Our target is competence/damage-inducible protein A from Pseudomonadota.

Here is the target sequence: MPGTRIKKEETHSMNPTAAVIIIGNEILSGRTEDTNISHIARRLSDVGIALIECRVVRDREDEIIEAVNALRTKYSYVFTTGGIGPTHDDITIPSLAKAFGVAVERNIQVESKLREHYASRTNASNLRMADFPAGASVVWHGEQFAPGCIMENVIVLAGLPRVMHIMLEAALPMLQHGQPTHTRQVDVWAYESQIAEGLETVQNQFPNLDIGSYPYKIDGRVGTALVARGTNAAEVEAAFDAISDMLANVGAEVRAA

And here is the starting nanobody, numbered sequentially along its chain: QVQLVESGGSLVQPGGSLRLSCAASGRTDSIYAMGWFRQAPGKEREFVAAIIWSTGSTNYADSAKGRFTLSRDNTKNTVYLQMNSLKPDDTAVYYCAARLYPGRLRRPESYDYWGQGTQVTVSS

Predicted starting complex, target first:
Amino acid sequence: MPGTRIKKEETHSMNPTAAVIIIGNEILSGRTEDTNISHIARRLSDVGIALIECRVVRDREDEIIEAVNALRTKYSYVFTTGGIGPTHDDITIPSLAKAFGVAVERNIQVESKLREHYASRTNASNLRMADFPAGASVVWHGEQFAPGCIMENVIVLAGLPRVMHIMLEAALPMLQHGQPTHTRQVDVWAYESQIAEGLETVQNQFPNLDIGSYPYKIDGRVGTALVARGTNAAEVEAAFDAISDMLANVGAEVRAA
Amino acid sequence: QVQLVESGGSLVQPGGSLRLSCAASGRTDSIYAMGWFRQAPGKEREFVAAIIWSTGSTNYADSAKGRFTLSRDNTKNTVYLQMNSLKPDDTAVYYCAARLYPGRLRRPESYDYWGQGTQVTVSS
């Protein structure tokens, strides 16, 4: 068809956005330090999906439904972690099905693989991991454990880091990607207050970048990490050069790499 | 590339029925979902219904529930929108759309390919 235009995202379009829901009493009780948010953030940044919001909720149906419904209407993608194991208090799948107003259905292919894996140890509990919201797409990863799923814009991942990492890697190619985020960083032996005015001046020169400072202390010595981030690599490099010039002008000591 | 061709738009009386179809061609093996949107004069394009290709799962706007049924024919790469109990408020250009990736089904900006549209007019 002459003149028919396929919609394409221009380089000026915003990247897809995301949120993460951590479903886990163990995080809220302090029993377990969460490492899943940071891992997801790094992997999404690599594929140009902007992680905007994270929530931690209890293993309660009403809290899961509220968070899922609030976030899935706001962001391009919502990732959930936790609550998909074989026990009765693993309620993520039935809660998600209720949030979408659909039934929970057993996936026959997943059930078959679980029966093969567990063999004589197959029971109702481990077969529950073959249950998904009606309409969900199973995300096959090739391992022996039960897969996650995608329901519209909600990606369901395990809570255990190793399993979550594998599930995430299987899901990412199925999602729409954006422009990867470029990052440049320099660390200096200076208080934030010593560089704050100069850094604000650089931010004003590059309004489309995220330029920030992050204090640190190593062996009693105070320093600041200065970071420039954005989707335009040339702009990030130009901002990094401006930061370096500012640091030279204030006489800040750069921390050796 | 995916091309989408709608058909079946017509003039009908209030209370009547109409069946729209949308045939997909080209690189159709990559389609995640297909949807119907509509746009009345002077209004923004609004969601009507969508179907996830691999599972057949459907999602309907509130205005469509109970009156419209979306179905698919896997062998013809075609979706059908059966519209019953049509009202004058249903008058619009109906657009078929397709998307390659999982995501929010109700947002028109999330769809990658669009048809030319087919006019539905409900008038006494």

Every structure we look at is a computer model, and every binding outcome is a prediction drawn from those models.

We begin with N59H and D112E. The binder's Asn59, in CDR2, hydrogen-bonds to the target's Glu152, while Asp112, in CDR3, only brushes the target's Ile6 and Gln176. Consider this pair, which is predicted to worsen binding. His59 merely grazes the target's Met151 and Glu152, and Glu112 stays at the fringe, near Gln176. The lost hydrogen bond is a plausible cause, though we cannot separate the two substitutions. The starting sequence remains our working design.

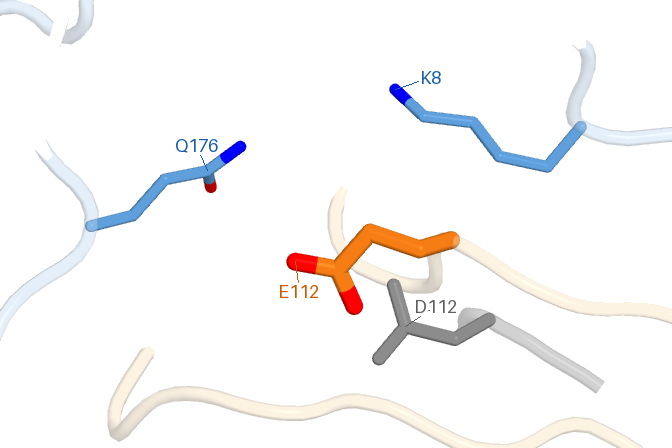
D112E is shown with the target's Lys8 and Gln176, with the old side chain in gray, the new one in orange and target residues in blue. The close-ups each come from a single predicted structure, whose polar contacts are dashed; the text follows the consensus of the predictions, so the two can differ.

Now consider L105P, at a CDR3 leucine that rests against the target's Glu152. Relative to the working design, predicted affinity is raised substantially. Proline still lies against Glu152, but things change around it. The binder's Tyr32, in CDR1, gains a hydrogen bond to the target's Ser137, and its Arg104 shifts its packing from the target's Tyr75 to Thr73. The binder's Thr55 eases away from Gly135, and Pro102 loses a backbone hydrogen bond to Tyr77. Proline restricts the backbone, so it may hold CDR3 in a shape that suits this surface. We carry it forward.

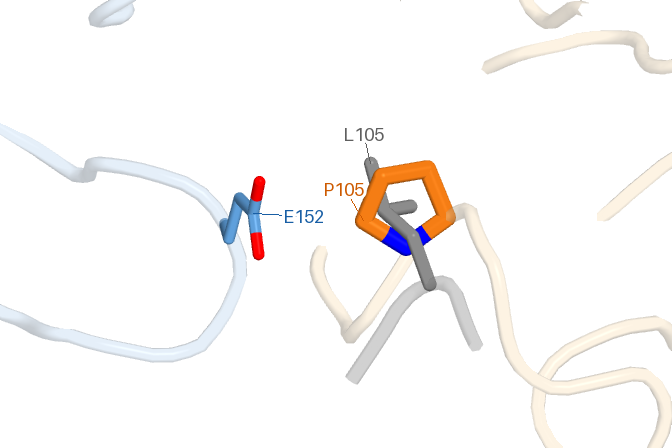
L105P is shown beside the target's Glu152.

Round three pairs P102A with R104K, both in CDR3. Pro102 sits against the target's Ile150 and Leu175, and Arg104 touches Thr73 and Asn153, hydrogen-bonding to the Thr73 backbone. Modeling suggests that the binder gains affinity. Ala102 keeps the Ile150 contact and makes backbone hydrogen bonds with the target's Tyr77 and Met174. Lys104, still against Asn153, reaches the backbone of Arg72, Thr73 and Tyr75. The binder's Tyr32 and Tyr101 also settle onto Met174, and its Trp114 onto Ile6, while Gln116 leaves Met1.

Why might this work? Alanine has the backbone NH that proline lacks, and lysine's positive tip suits the exposed carbonyls where a target helix ends. Either could be responsible, and both join the working design.

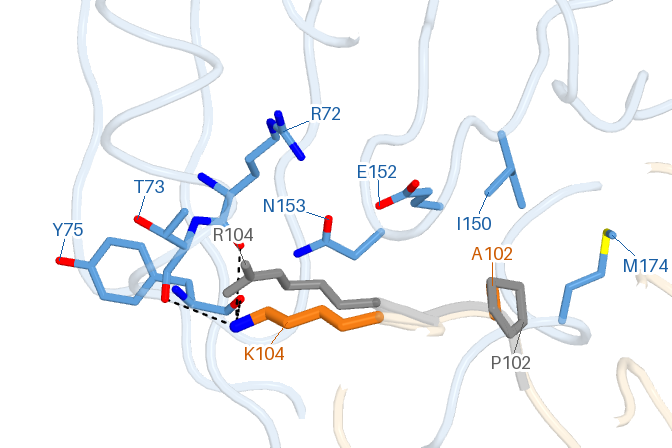
R104K and P102A are shown with the target's Arg72, Thr73, Tyr75, Ile150, Asn153 and Met174.

Next come K104R and P105M. Lys104 holds that stretch of target backbone, and Pro105 leans on Glu152. Grafting these onto the working design greatly loosens its predicted grip. Arg104 bonds to the target's Arg72 and Thr73 but misses Tyr75. Met105 lies against Glu152, which now takes backbone hydrogen bonds from the binder's Met105 and Gly103 and a salt bridge from its Arg106. Notice that these extra contacts do not rescue the design. The bond from the binder's Tyr32 to Ser137, which arrived with the proline, is gone. I suspect the loss of loop rigidity, but this pair cannot prove it.

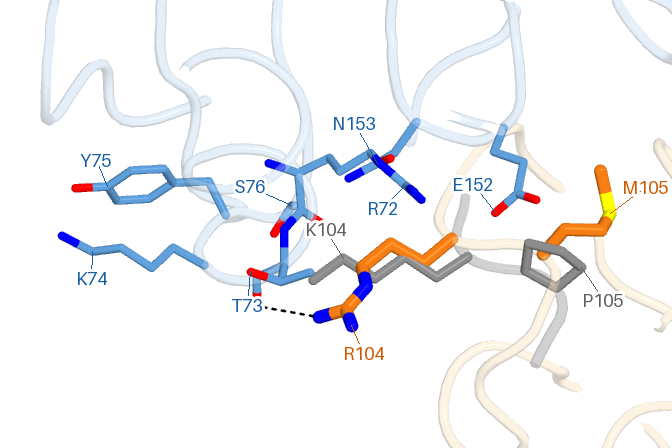
K104R and P105M are shown with the target's Arg72 through Ser76, Glu152 and Asn153.

In round five we have I52Y and D112N. Ile52, in CDR2, skims the target's Gly135 and Ser137, and Asp112 now forms a salt bridge and a backbone hydrogen bond with the target's Arg5. Consider this combination, which in the model tends to leave binding alone. Tyr52 only skims Gly135 and Glu152. Neutral Asn112 gives up Arg5 for a faint touch on Gln176, and the binder's Trp114 leaves Ile6. Unless the substitutions offset each other, that salt bridge seems to be worth little. We keep neither.

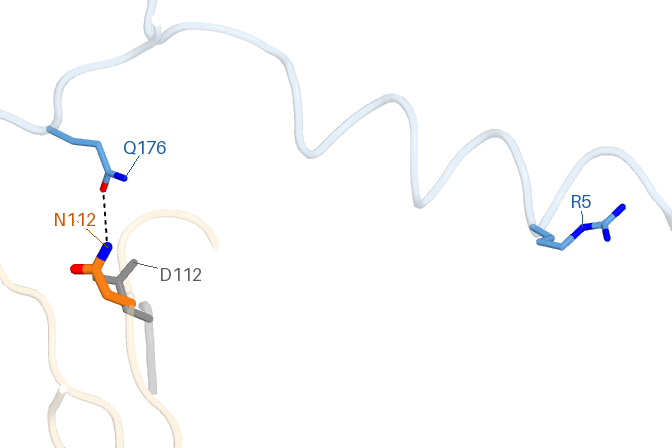
D112N is shown with the target's Arg5 and Gln176.

Consider I52F with K104E, replacing that peripheral isoleucine and the lysine bonded to the target's backbone at Arg72, Thr73 and Tyr75. Against the working design, computed affinity is lowered. Phe52 finds no lasting contact. Glu104 loses the backbone bonds, since a carboxylate cannot donate to carbonyls, and it puts a negative charge near the target's Glu152. The binder's Gly103 and Arg106 engage Glu152, but Arg106 also approaches the like-charged Arg72. The charge reversal is the likelier culprit, though it is not isolated, and we set the pair aside.

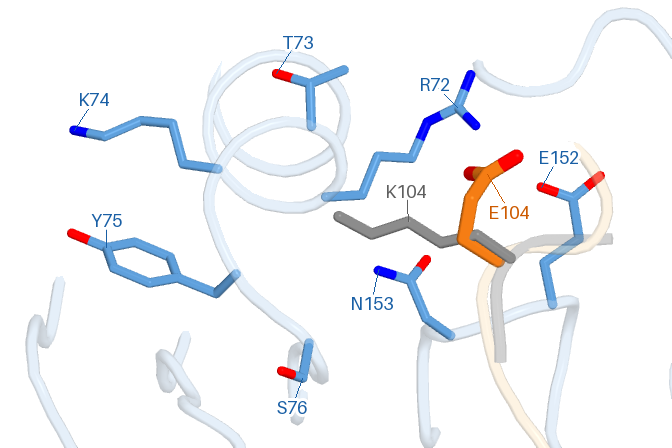
K104E is shown with the target's Arg72 through Ser76, Glu152 and Asn153.

Round seven combines N59Y and K104S, so it alters both the asparagine bonded to the target's Glu152 and that same lysine. The modeling suggests that the binder loses a great deal of affinity. Tyr59 lies against Glu152 without the hydrogen bond. Ser104, apparently too short to reach the helix end, just grazes Glu152 and Asn153. The binder's Gly103 and Arg107 pick up bonds to the target's Glu152 and Thr73, respectively, while Asp112 loses its salt bridge. Giving up polar anchors in both loops probably costs too much, so we discard the pair.

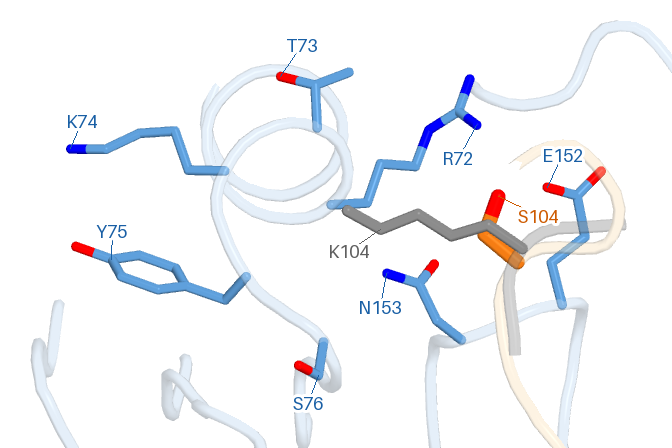
K104S is shown with the target's Arg72 through Ser76, Glu152 and Asn153.

Now we take P105K by itself, at the proline resting on the target's Glu152. Grafting it onto the working design sharply weakens the predicted hold. Lys105 still contacts Glu152 and hydrogen-bonds to the backbone of the target's Gly135, but the binder loses its bonds from Tyr32 to Ser137 and from Asn59 to Glu152. You might expect lysine to suit a neighboring glutamate. Yet leucine, methionine and lysine all touch that glutamate, and all appear in designs that fare far worse than their proline counterparts. That points to loop shape, and the proline stays.

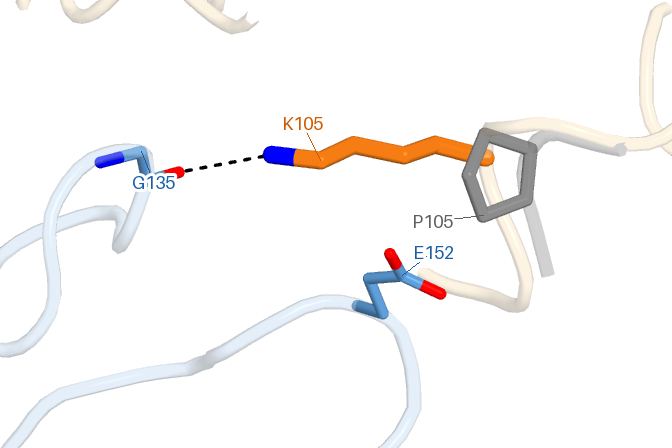
P105K is shown with the target's Gly135 and Glu152.

Round nine takes us to Thr55 in CDR2, which lightly touches the target's Ser137. Consider T55I, which is expected to leave binding much as it is. Isoleucine brushes the target's Gly135, Ala136 and Ser137 without settling against them. This edge seems to offer a hydrophobic side chain little to bury itself in, and we stay with threonine.

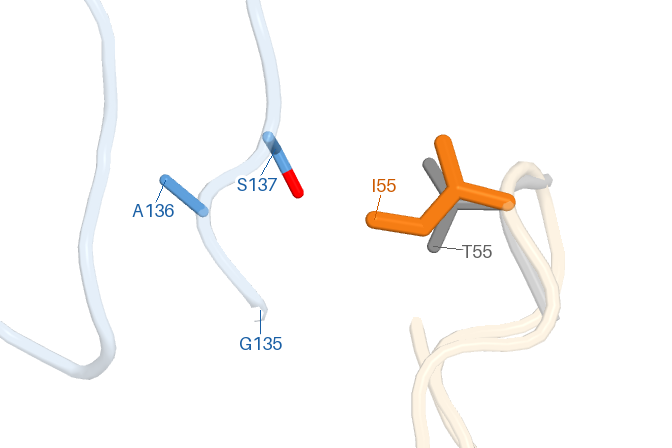
T55I is shown with the target's Gly135, Ala136 and Ser137.

Consider next A102W with P105Q. Ala102 sits against the target's Ile150, with its backbone bonded to Tyr77 and Met174, and Pro105 contacts Glu152. Relative to the working design, predicted affinity falls steeply. The model cannot place this binder reliably, so we have no new contacts to interpret. Tryptophan may be too large where the loop runs so close to the target, and removing the proline could be damaging enough alone. Neither goes forward.

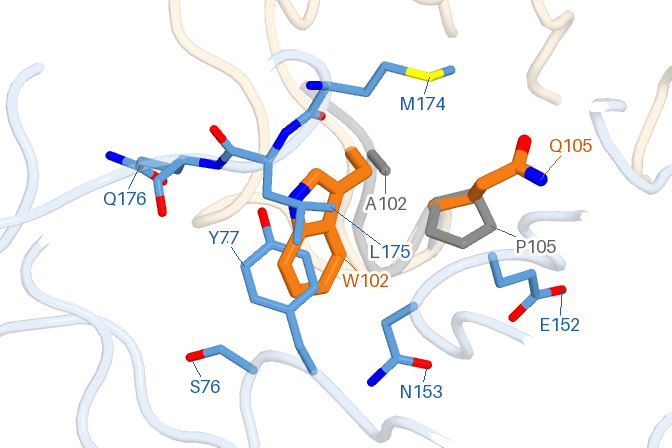
A102W and P105Q, laid onto the earlier design's pose, are shown with the target's Tyr77, Glu152, Asn153 and Met174 through Gln176.

Round eleven is Y101R. This CDR3 tyrosine lies across the target's Met174, Leu175 and Gln176. Modeling suggests a large loss of affinity. Again no dependable bound arrangement emerges, but this time a single substitution is responsible. An aromatic ring presumably covers this partly hydrophobic patch in a way that a flexible, charged arginine cannot. We retain Tyr101.

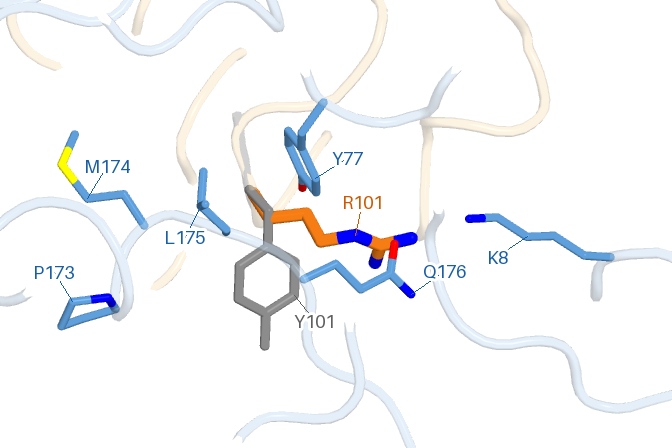
Y101R, laid onto the earlier design's pose, is shown with the target's Lys8, Tyr77 and Pro173 through Gln176.

We turn to Y113V, at a CDR3 tyrosine that leans on the target's Arg5. Grafting it onto the working design leaves the modeled grip essentially unchanged. Val113 makes no persistent contact, and the binder also loses the Asp112 salt bridge to Arg5 and the Trp114 contact with Ile6. As in round five, the target's N-terminal segment appears to contribute little. With nothing gained, we keep the tyrosine.

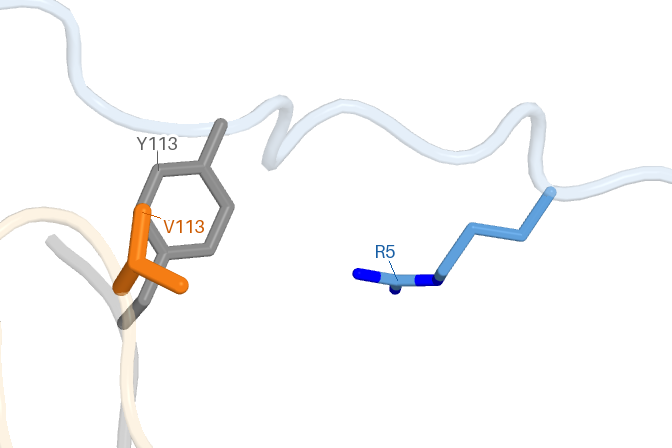
Y113V is shown with the target's Arg5.

Round thirteen brings G103D and D112T. Gly103, in CDR3, passes close to the target's Tyr77, Glu152 and Asn153, and Asp112 pairs with Arg5. Consider these substitutions, which are predicted to weaken binding. Asp103 only grazes Glu152 and Asn153, Thr112 disengages, and the whole binder shifts. Its Ser57 gains a bond to the backbone of the target's Ala136, but Asn59 lets go of Glu152, and Lys104 of Thr73 and Tyr75. Since losing the Arg5 salt bridge is tolerated elsewhere, the likelier problem is an acidic side chain beside Glu152, where the loop may need glycine's flexibility. We leave both behind.

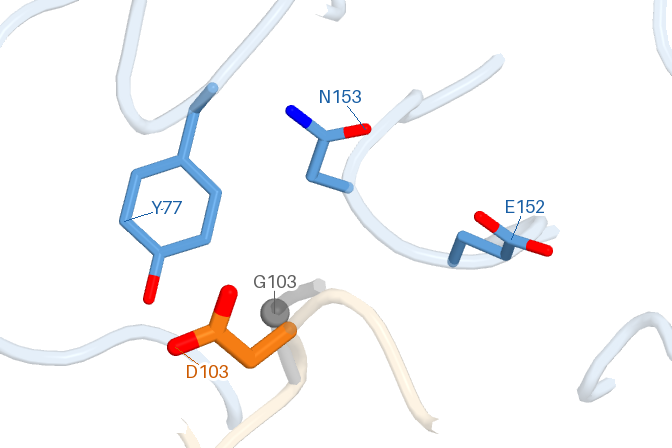
G103D is shown with the target's Tyr77, Glu152 and Asn153.

Now consider K104R with S110E. Lys104 bonds to the target's backbone at Arg72, Thr73 and Tyr75, while Ser110, also in CDR3, has no regular partner. Compared with the working design, predicted affinity is raised. Arg104 bonds to Thr73 and Tyr75 and stays against Asn153, and the binder's Arg107 adds a bond to the Thr73 backbone. Glu110 only just reaches the target's Lys7, though their opposite charges may help. We cannot divide the credit, but arginine is evidently acceptable here, which strengthens our suspicion of P105M in round four. Both substitutions enter the working design.

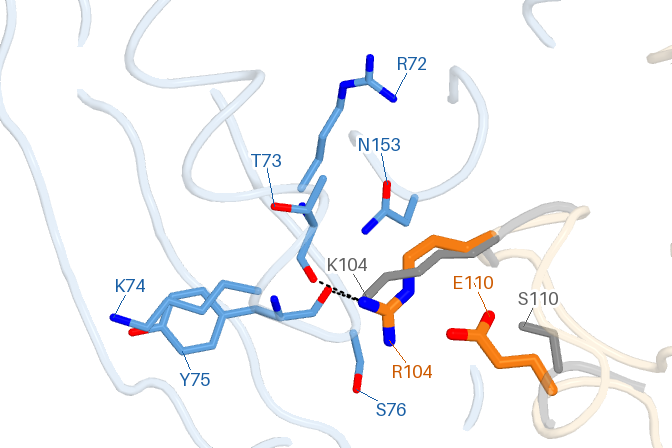
K104R and S110E are shown with the target's Arg72 through Ser76 and Asn153.

Round fifteen is R104Y, replacing the arginine bonded to the backbone of the target's Thr73 and Tyr75. Modeling suggests that the binder loses affinity. Tyr104 rests against Thr73 and Asn153 without those hydrogen bonds, and the binder moves. Its Thr55 engages the target's Gly135 and its Arg107 reaches Tyr75, while Asp112 loses salt bridges to Arg5 and Lys7. Together with the glutamate and serine variants, this suggests that the site wants a long, positive hydrogen-bond donor. We keep arginine.

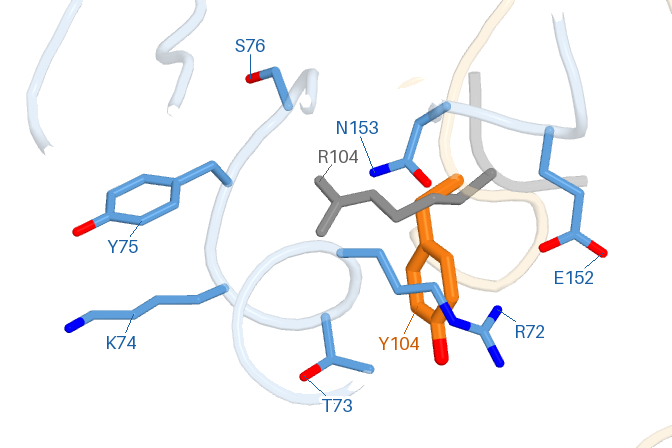
R104Y is shown with the target's Arg72 through Ser76, Glu152 and Asn153.

Next are G103A and R107N. Gly103 skirts the target's Tyr77, Glu152 and Asn153, and Arg107, in CDR3, bonds to the Thr73 backbone. Grafting the pair onto the working design loosens its predicted grip. Ala103 makes only glancing contact with Glu152 and Asn153, the shorter Asn107 no longer holds the target, and the binder's Asp112 loses its bridge to Arg5. The missing Thr73 bond could explain this, as could a loop that prefers glycine. We keep neither substitution.

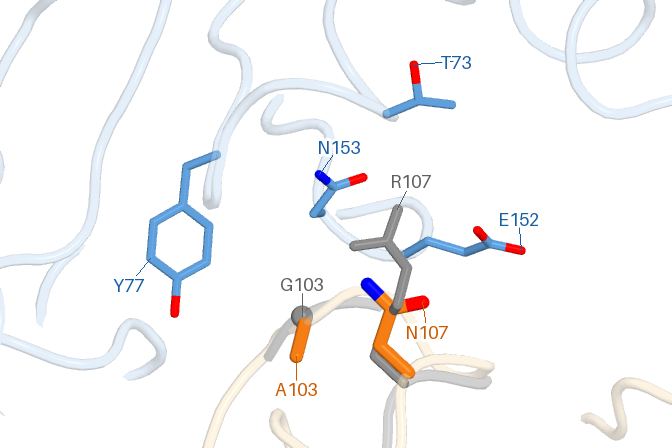
G103A and R107N are shown with the target's Thr73, Tyr77, Glu152 and Asn153.

So the best design is the one from round fourteen. It carries P102A, L105P and S110E, with position 104 back at its original arginine. It is predicted to bind far better than the starting nanobody, and its interface is modeled with confidence.

Here is its sequence: QVQLVESGGSLVQPGGSLRLSCAASGRTDSIYAMGWFRQAPGKEREFVAAIIWSTGSTNYADSAKGRFTLSRDNTKNTVYLQMNSLKPDDTAVYYCAARLYAGRPRRPEEYDYWGQGTQVTVSS

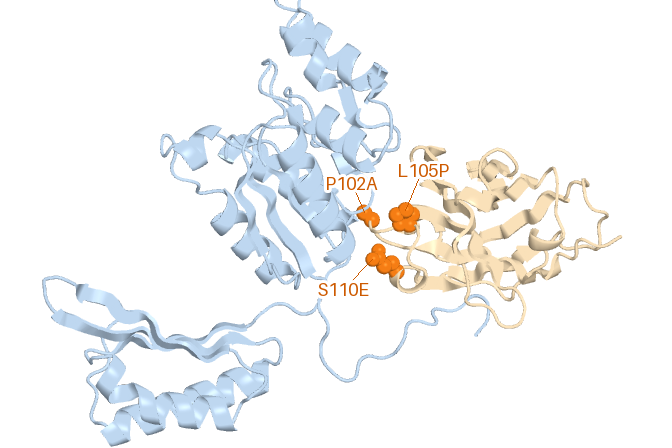
The whole final complex is shown with the target in pale blue, the binder in pale orange and the side chains that differ from the start as orange spheres.

What does this target want from a binder? The predictions favor a well-shaped CDR3, with Tyr101 covering the target's Met174 through Gln176, and a small residue at 102 that fits against Ile150 and bonds through its backbone to Tyr77 and Met174. They favor arginine or lysine at 104, reaching the target's backbone around Thr73 and Tyr75, and proline at 105. More tentatively, since these are changed only in pairs, they favor the binder's Gly103, Arg107 and Glu110, and Asn59 as a partner for the target's Glu152. Tyr32 supports the interface at the target's Ser137 and Met174, while binder positions 52, 55, 112 and 113 appear more forgiving.

The predictions argue against replacing the proline, putting arginine at 101, bringing acidic side chains near the target's Glu152, or using a short or aromatic residue at 104, and probably against bulk at 102. Above all, they favor preserving the loop's shape and its bonds to the target's backbone over simply adding contacts.